Nanobody variants against a stress-response A/B barrel protein

The starting design is a 120-residue nanobody that lies across helices of its target, a stress-response A/B barrel domain-containing protein from Pseudomonadota. Every structure and binding effect described here is computed, not measured.

Starting nanobody: QVQLVESGGGVVQPGRSLRLSCAASGFTISGNYVGWYRQAPGKQRELVASIFASGDTKNYADSVKGRFTISRDNSKNTMYLQMNSLKPEDTAVYYCATLKDGKDDYSFYWGQGTQVTVSS

Target: MFRHIVLTRFKPDVSEAQIAQLYDRLSALIDRHPGARGFLGGRSTSREQMERGFLHGFTIDFDDWTALQAYADDPDHRALSAELVESAIGGRDGLIVLDIEVPGQDDPAKP

Predicted complex (target, then binder):
């Protein structure tokens, strides 16, 4: 399983309501992608204050590389990503994107 | 070259209706992501309504659900936004948009916008 992680440094005049609306549309897009699930998005509540301005993030879990690639190639995902980039300080420089391989999606048995 | 031309904006009283049109050239709206966005002074552009490229799935901002309807006429290569029960908070410049071609190009083609003003 891959966990797709996106952290965003939004422009200051982008409201929390606008961000939530974008997250809702990303969540709705995920619902039609086989092998994608678990959209979670929100504002950082960290007390450590080490966000470096990246105060928002979301995650999506993908079953495998094929599912992640299908999402990445979806023109509707690319359009929502374009909106995200436009809303970020410095465009693409206001985004951090990680894909982490997460073991144990099928962890039915411990040896 | 891709062009998008919005029309149909104006000044109206609250509770009235407007219909916006977006004429597209240089690409076909069929099979492409298309959307209406709006920008009030001092704010970022926000989504109003969109149609996903993959079909007739339509998305609406919560603030316009039940009042606005997005549609397209593929034979005229034109997208529409029917705006009913207009409120002062709907006042903005309205833009139509489509995704630029290119895998690594996270940007839209935008029209020049049409002003909608809702005031008593």
């Amino acid at each position: 399983m891959f966990r797709h992680i996106v952290l965003t440094r939004f422009k200051p005049d982008v409201s929390e309501a606008q961000i939530a609306q974008l997250y809702d549309r990303l969540s709705a897009l995920i619902d039609r992608h086989p092998g994608a699930r678990g959209f979670l998005g929100g504002r950082s509540t960290s007390r450590e204050q080490m966000e470096r301005g990246f105060l928002h993030g979301f995650t999506i879990d993908f079953d495998d590389w094929t599912a992640l690639q299908a999402y990445a190639d979806d023109p509707d995902h690319r359009a929502l990503s374009a909106e995200l980039v436009e809303s970020a300080i410095g465009g693409r420089d206001g985004l951090i994107v990680l894909d982490i391989e997460v073991p144990g999606q099928d962890d039915p048995a411990k040896p | 070259q891709v062009q998008l031309v919005e029309s149909g904006g104006g000044v109206v009283q609250p509770g009235r209706s407007l219909r916006l049109s977006c004429a597209a050239s240089g690409f076909t709206i069929s099979g492409n992501y298309v959307g209406w966005y709006r920008q009030a002074p001092g704010k970022q552009r926000e989504l109003v309504a969109s149609i996903f490229a993959s079909g007739d799935t339509k998305n609406y901002a919560d603030s316009v659900k039940g009042r606005f309807t997005i549609s397209r006429d593929n034979s005229k290569n034109t997208m529409y936004l029917q705006m009913n029960s207009l409120k002062p908070e709907d006042t903005a410049v309205y833009y139509c948009a489509t995704l630029k071609d290119g895998k690594d190009d996270y940007s839209f083609y935008w029209g020049q916008g049409t002003q909608v003003t809702v005031s008593s």

Numbering is sequential along each chain rather than by an antibody scheme, and residues are the nanobody's unless labelled as the target's. In CDR2, Phe52 rests against target Leu29, Arg32 and Asp76. Tyr33 of CDR1 meets target Ala79, while Leu99, Tyr106 and Phe108 of CDR3 follow the same helix. The framework also contributes, with Tyr37 hydrogen-bonding to target Glu83 and Leu47 lying against target Arg25. Each step mutates the baseline, meaning the best design so far.

Step 1, Phe52Arg, is predicted to weaken binding. The ring that lies against target Leu29, Arg32 and Asp76 gives way to a flexible cation, and the complex cannot be modelled reliably. A positive charge probably fits poorly beside a leucine and another arginine.

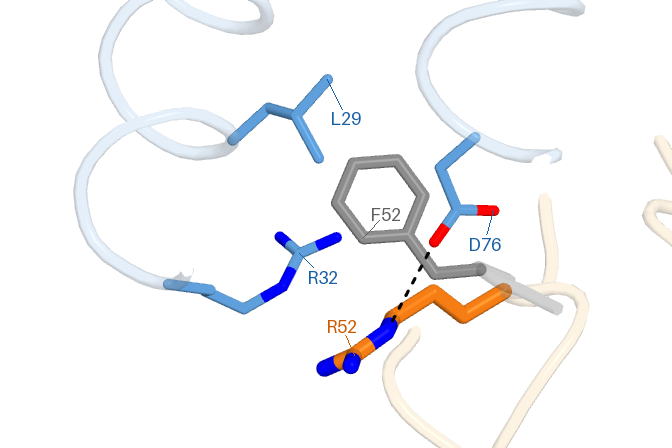
Phe52Arg, with the old side chain in gray, the new one in orange and target Leu29, Arg32 and Asp76 in blue. Here and below, any dashes link polar atoms that lie close in one sampled model; only those that persist from model to model count as bonds in the text.

In step 2, Ala53Leu is predicted to be tolerated, without a gain, so alanine stays. Both residues touch target Pro75 and make a backbone hydrogen bond with target Asp76. The extra carbons find no new partner.

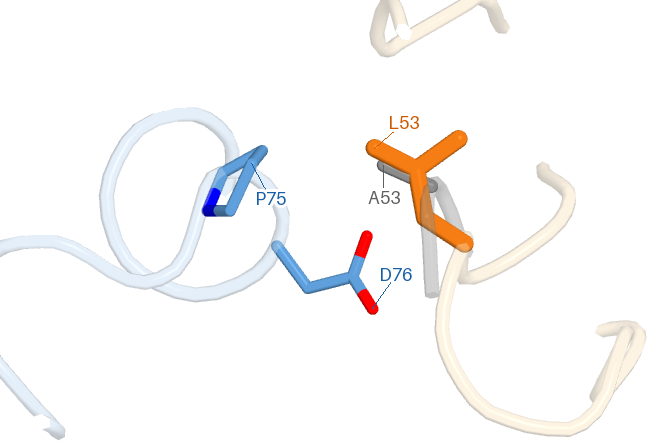
Ala53Leu beside target Pro75 and Asp76.

Tyr33Thr, in step 3, underperforms in silico. Tyrosine reaches target Ala79, whereas the threonine variant has no dependable placement. The shorter side chain may be unable to span the gap to the helix.

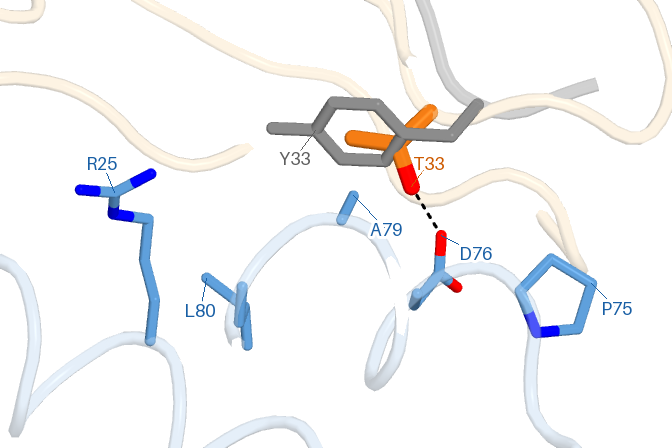
Tyr33Thr with target Arg25, Ala79 and Leu80.

Step 4, Tyr33Val/Asp105Gln, is predicted to impair binding severely. It removes the ring from target Ala79 and alters a CDR3 residue that only grazes target Arg92, leaving the binding geometry uncertain. The lost ring is the likelier cause, but the mutations are not separated.

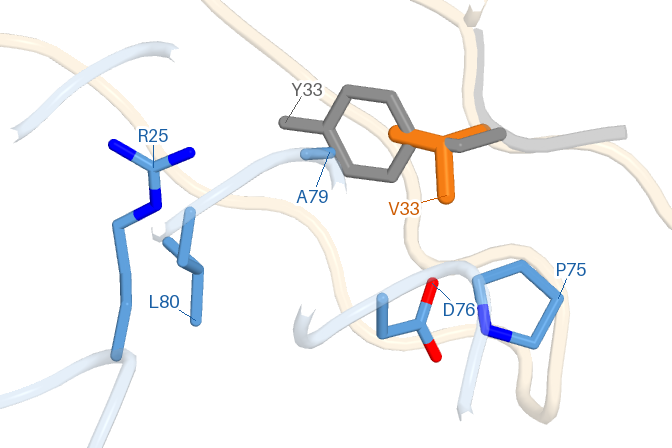
Tyr33Val with target Arg25, Ala79 and Leu80.

In step 5, Ser54Thr is predicted to strengthen binding and enters the baseline. This CDR2 serine hydrogen-bonds to target Arg32 and Asp76; threonine keeps the bond to the arginine and makes backbone hydrogen bonds with both. Its branched side chain may steady the loop. Elsewhere, Tyr33 gains a hydrogen bond to target Arg25, Phe52 reaches target Leu80 and Tyr60 gains a backbone hydrogen bond with target Gln21, while Gln44 loses its bond to target Asp13.

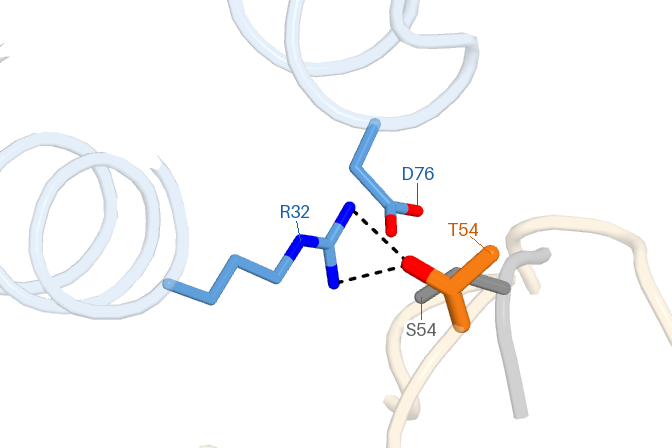
Ser54Thr beside target Arg32 and Asp76.

Step 6, Asn59Gln, leaves predicted binding about the same and is not kept. The longer CDR2 amide still lies against target Arg25 and adds a hydrogen bond to it. Such a bond may do little more than replace one with water.

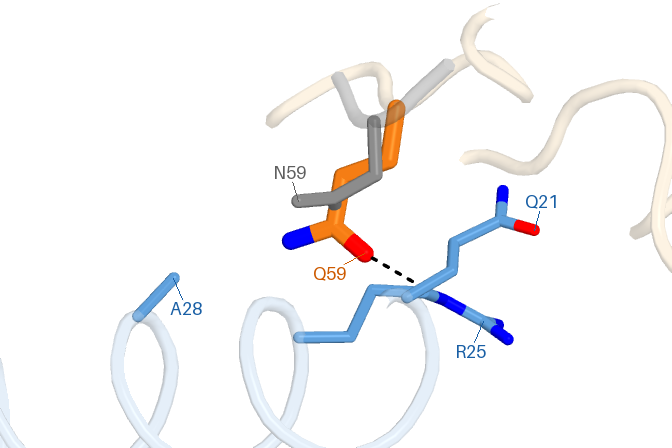
Asn59Gln with target Gln21, Arg25 and Ala28.

Leu99Tyr, in step 7, outperforms the baseline in silico and is carried forward. Leucine touches only target Arg78 at this stage, while tyrosine also covers target Ala79 and Ala82, whose small side chains plausibly leave room for a flat ring. Asp101 gains a salt bridge with target Arg78, Tyr33 reaches target Leu80, and Arg45 makes a backbone hydrogen bond with target Gln18. In exchange, Tyr106 leaves target Ser81, Ala82 and Val85.

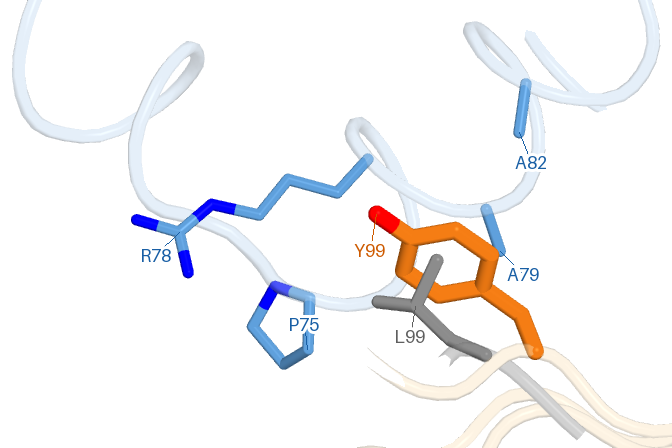
Leu99Tyr with target Arg78, Ala79 and Ala82.

Step 8, Tyr33Met/Ala53Ser, is predicted to be damaging. Methionine preserves contact with target Ala79 and Leu80 but loses the hydrogen bond to target Arg25. Serine adds a bond to target Asp76, yet Thr54 loses its backbone bonds with target Arg32 and Asp76, and Tyr37 no longer rests against target Glu83. Either mutation could be responsible.

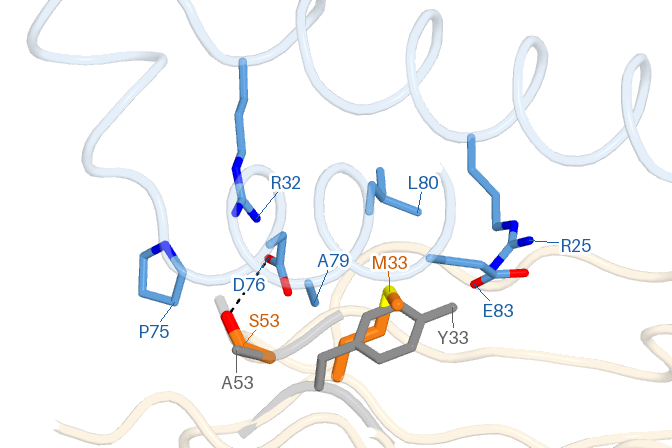
Tyr33Met/Ala53Ser with target Arg25, Asp76, Ala79 and Leu80.

In step 9, Gly55Asp is predicted to be neutral, and the baseline keeps glycine. This CDR2 position goes from brushing target Arg32 to lying against it in a salt bridge. Gln44 regains its bond to target Asp13 and Thr54 meets target Pro75, but Thr54 loses its backbone bond with target Arg32. The gains and the loss may cancel.

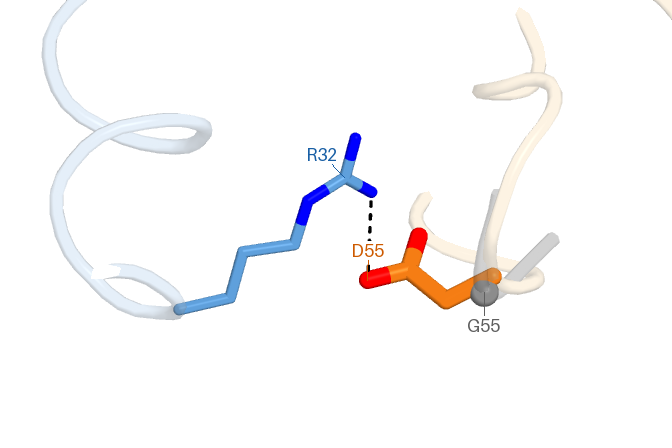
Gly55Asp beside target Arg32.

Step 10, Tyr33Arg, is predicted to weaken binding sharply. The baseline tyrosine bonds to target Arg25 and covers target Ala79 and Leu80; with arginine, no convincing complex emerges. A cation probably suits neither the nonpolar patch nor the neighbouring positive charge.

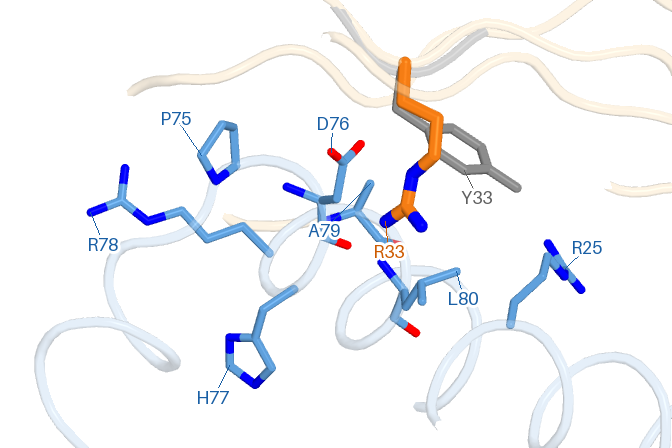
Tyr33Arg laid onto the earlier design's pose, with target Arg25, Asp76, Ala79 and Leu80.

Phe52Trp, in step 11, underperforms by a wide margin in silico. Phenylalanine sits between two helices, touching target Arg25, Ala28, Leu29, Asp76 and Leu80. Tryptophan loses target Ala28 and Leu29, and Tyr60 loses its bond with target Gln21. The double ring appears too bulky to seat in the same way.

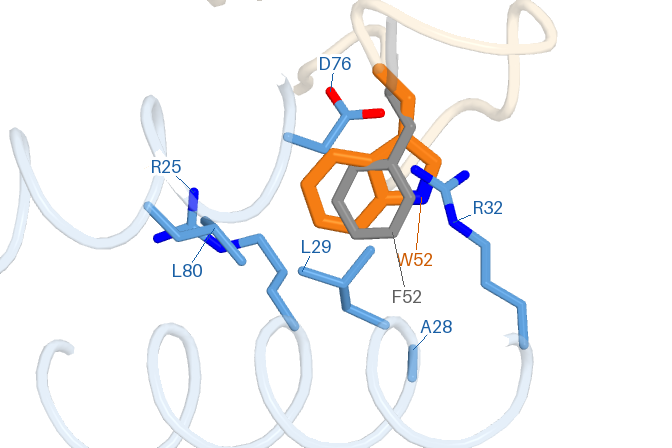
Phe52Trp among target Arg25, Ala28, Leu29, Asp76 and Leu80.

In step 12, Phe52Tyr is predicted to be highly damaging. Only a hydroxyl is added, yet the nanobody can no longer be placed with confidence. The space by target Leu29 and Leu80 may offer that group neither room nor a hydrogen-bonding partner.

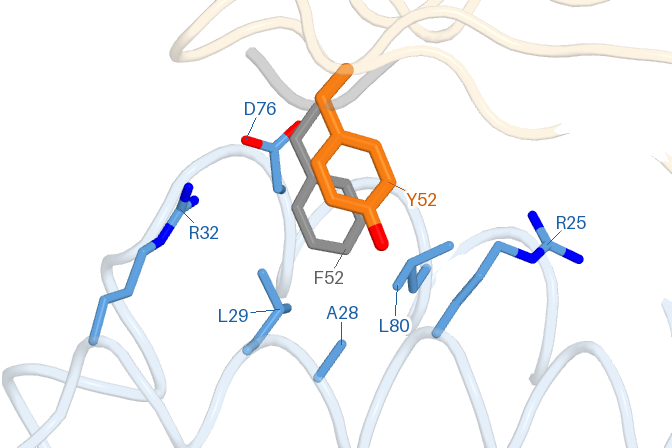
Phe52Tyr among target Arg25, Ala28, Leu29, Asp76 and Leu80.

Step 13, Phe52Tyr/Gly55Val, is predicted to impair binding greatly. Again there is no reliable complex to inspect. Phe52Tyr alone produces a large loss, so this says little about valine near target Arg32, except that it offers no rescue.

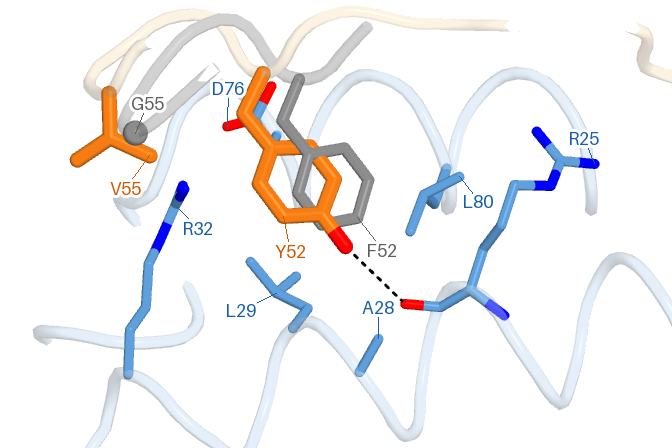
Phe52Tyr/Gly55Val with target Leu29, Arg32, Asp76 and Leu80.

With Ala53Val, step 14 is predicted to weaken binding markedly. Valine keeps the backbone bond with target Asp76 and adds contact with that residue and target Pro75, while Tyr60 loses its bond with target Gln21. These changes hardly explain so large a drop. Since leucine is tolerated in step 2, branching next to the backbone may be the problem, although the baselines differ.

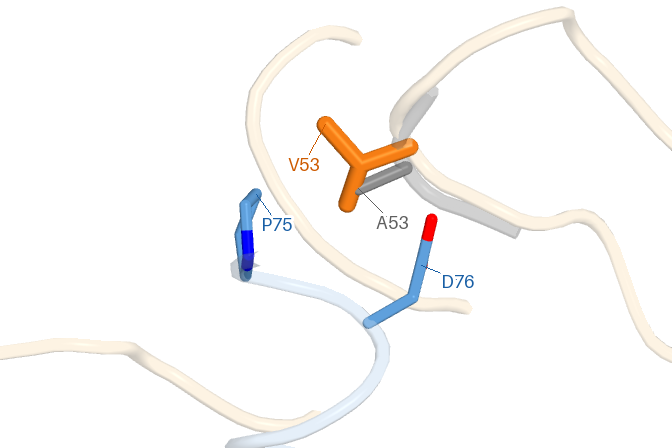
Ala53Val beside target Pro75 and Asp76.

Step 15, Phe52Asn/Tyr99Leu, underperforms heavily in silico. It removes both the ring between the helices and the ring over target Arg78, Ala79 and Ala82, and yields no trustworthy arrangement. Both losses probably matter, in unknown proportion.

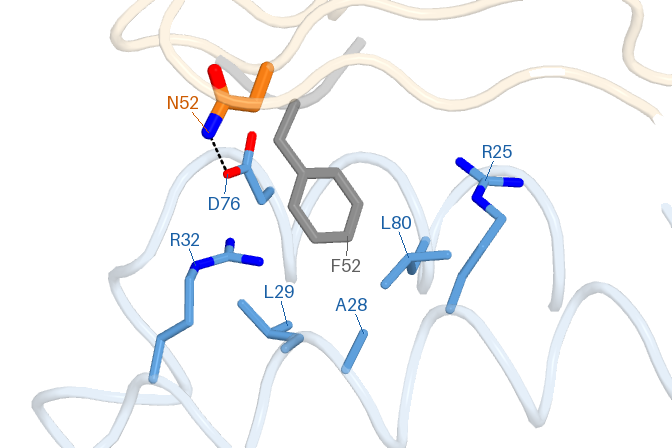
Phe52Asn among target Arg25, Ala28, Leu29, Asp76 and Leu80.

Asp105Pro, in step 16, is predicted to be tolerated but brings no advantage and is not kept. Neither residue holds a lasting contact with the target, which may be why even proline makes little difference here.

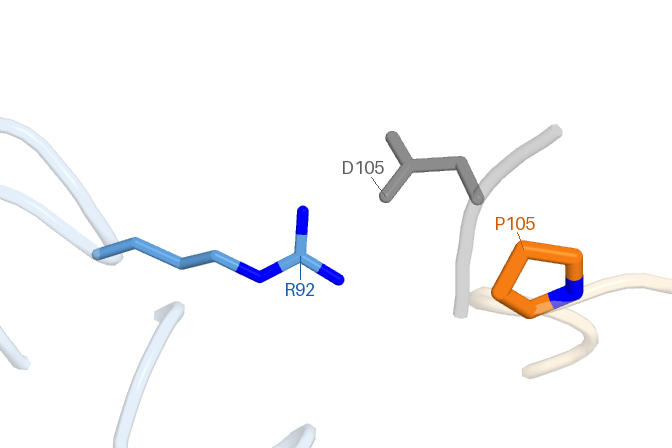
Asp105Pro with target Arg92.

In step 17, Gly55Asp/Asn59Arg is predicted to improve binding, and both mutations join the baseline. Asp55 forms its salt bridge with target Arg32, with the same accompanying changes as in step 9. Arg59 keeps asparagine's contact with target Arg25, extends over target Ala28 and forms a salt bridge with target Asp24. Because Gly55Asp alone is neutral on the same baseline, the gain points to Arg59, though it may depend on having Asp55 present.

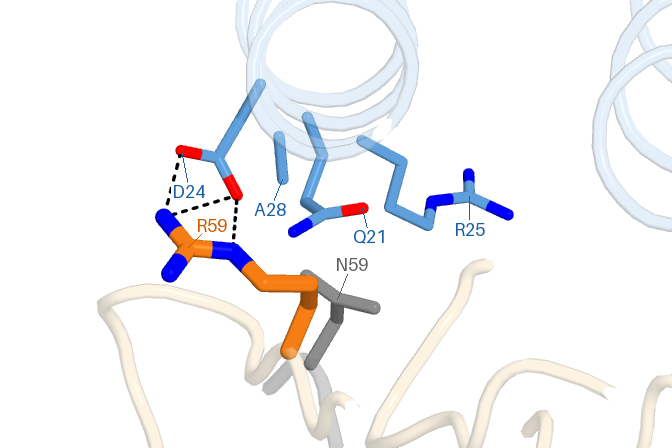
Asn59Arg with target Gln21, Asp24, Arg25 and Ala28.

Step 18, Thr54Asp, is predicted to impair binding, so threonine stays. Aspartate still touches target Pro75 but gives up the hydrogen bonds to target Arg32 and Asp76. It also brings a negative charge close to target Asp74 and Asp76, which probably repel it.

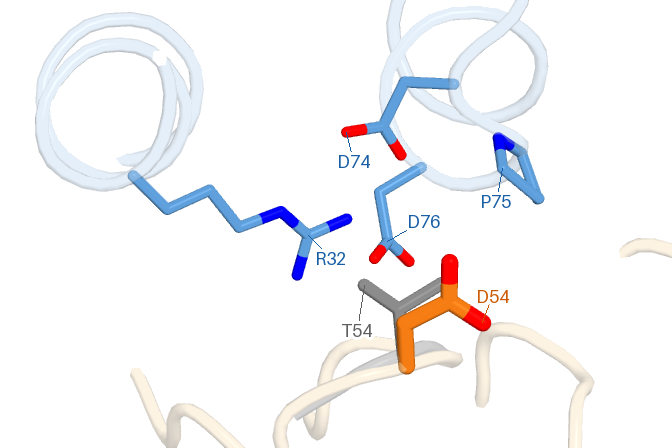
Thr54Asp with target Arg32, Asp74, Pro75 and Asp76.

The best design in the series carries Ser54Thr/Gly55Asp/Asn59Arg/Leu99Tyr. It far outperforms the starting design in silico, and its interface is modelled with confidence.

Final nanobody: QVQLVESGGGVVQPGRSLRLSCAASGFTISGNYVGWYRQAPGKQRELVASIFATDDTKRYADSVKGRFTISRDNSKNTMYLQMNSLKPEDTAVYYCATYKDGKDDYSFYWGQGTQVTVSS

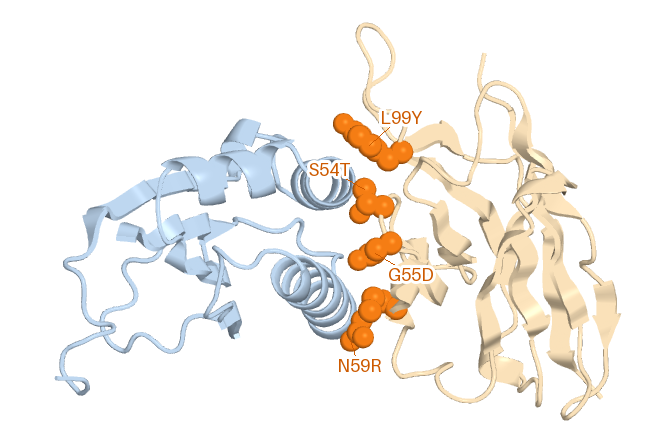
The whole final complex, with the target in pale blue, the nanobody in pale orange and the side chains that differ from the start as orange spheres.

For this target, the predictions favor an aromatic centre bordered by matched polar groups. Position 52 calls for phenylalanine between the helices, where even tyrosine and tryptophan fare much worse. Tyrosine is preferred at 33, combining contact with target Ala79 and Leu80 with a hydrogen bond to target Arg25, and at 99, over target Arg78, Ala79 and Ala82. Phe108 and the framework residues Tyr37 and Leu47 extend this surface, though no step tests them.

Around that centre, the predictions favor threonine at 54 to link target Arg32 and Asp76, and arginine at 59 to reach target Asp24, accompanied by an aspartate at 55 that adds little alone. Alanine suffices at 53, and position 105 shows no sign of carrying the interface. They argue against valine at 53, a negative charge at 54, and short or positively charged side chains in place of the rings at 33 and 52.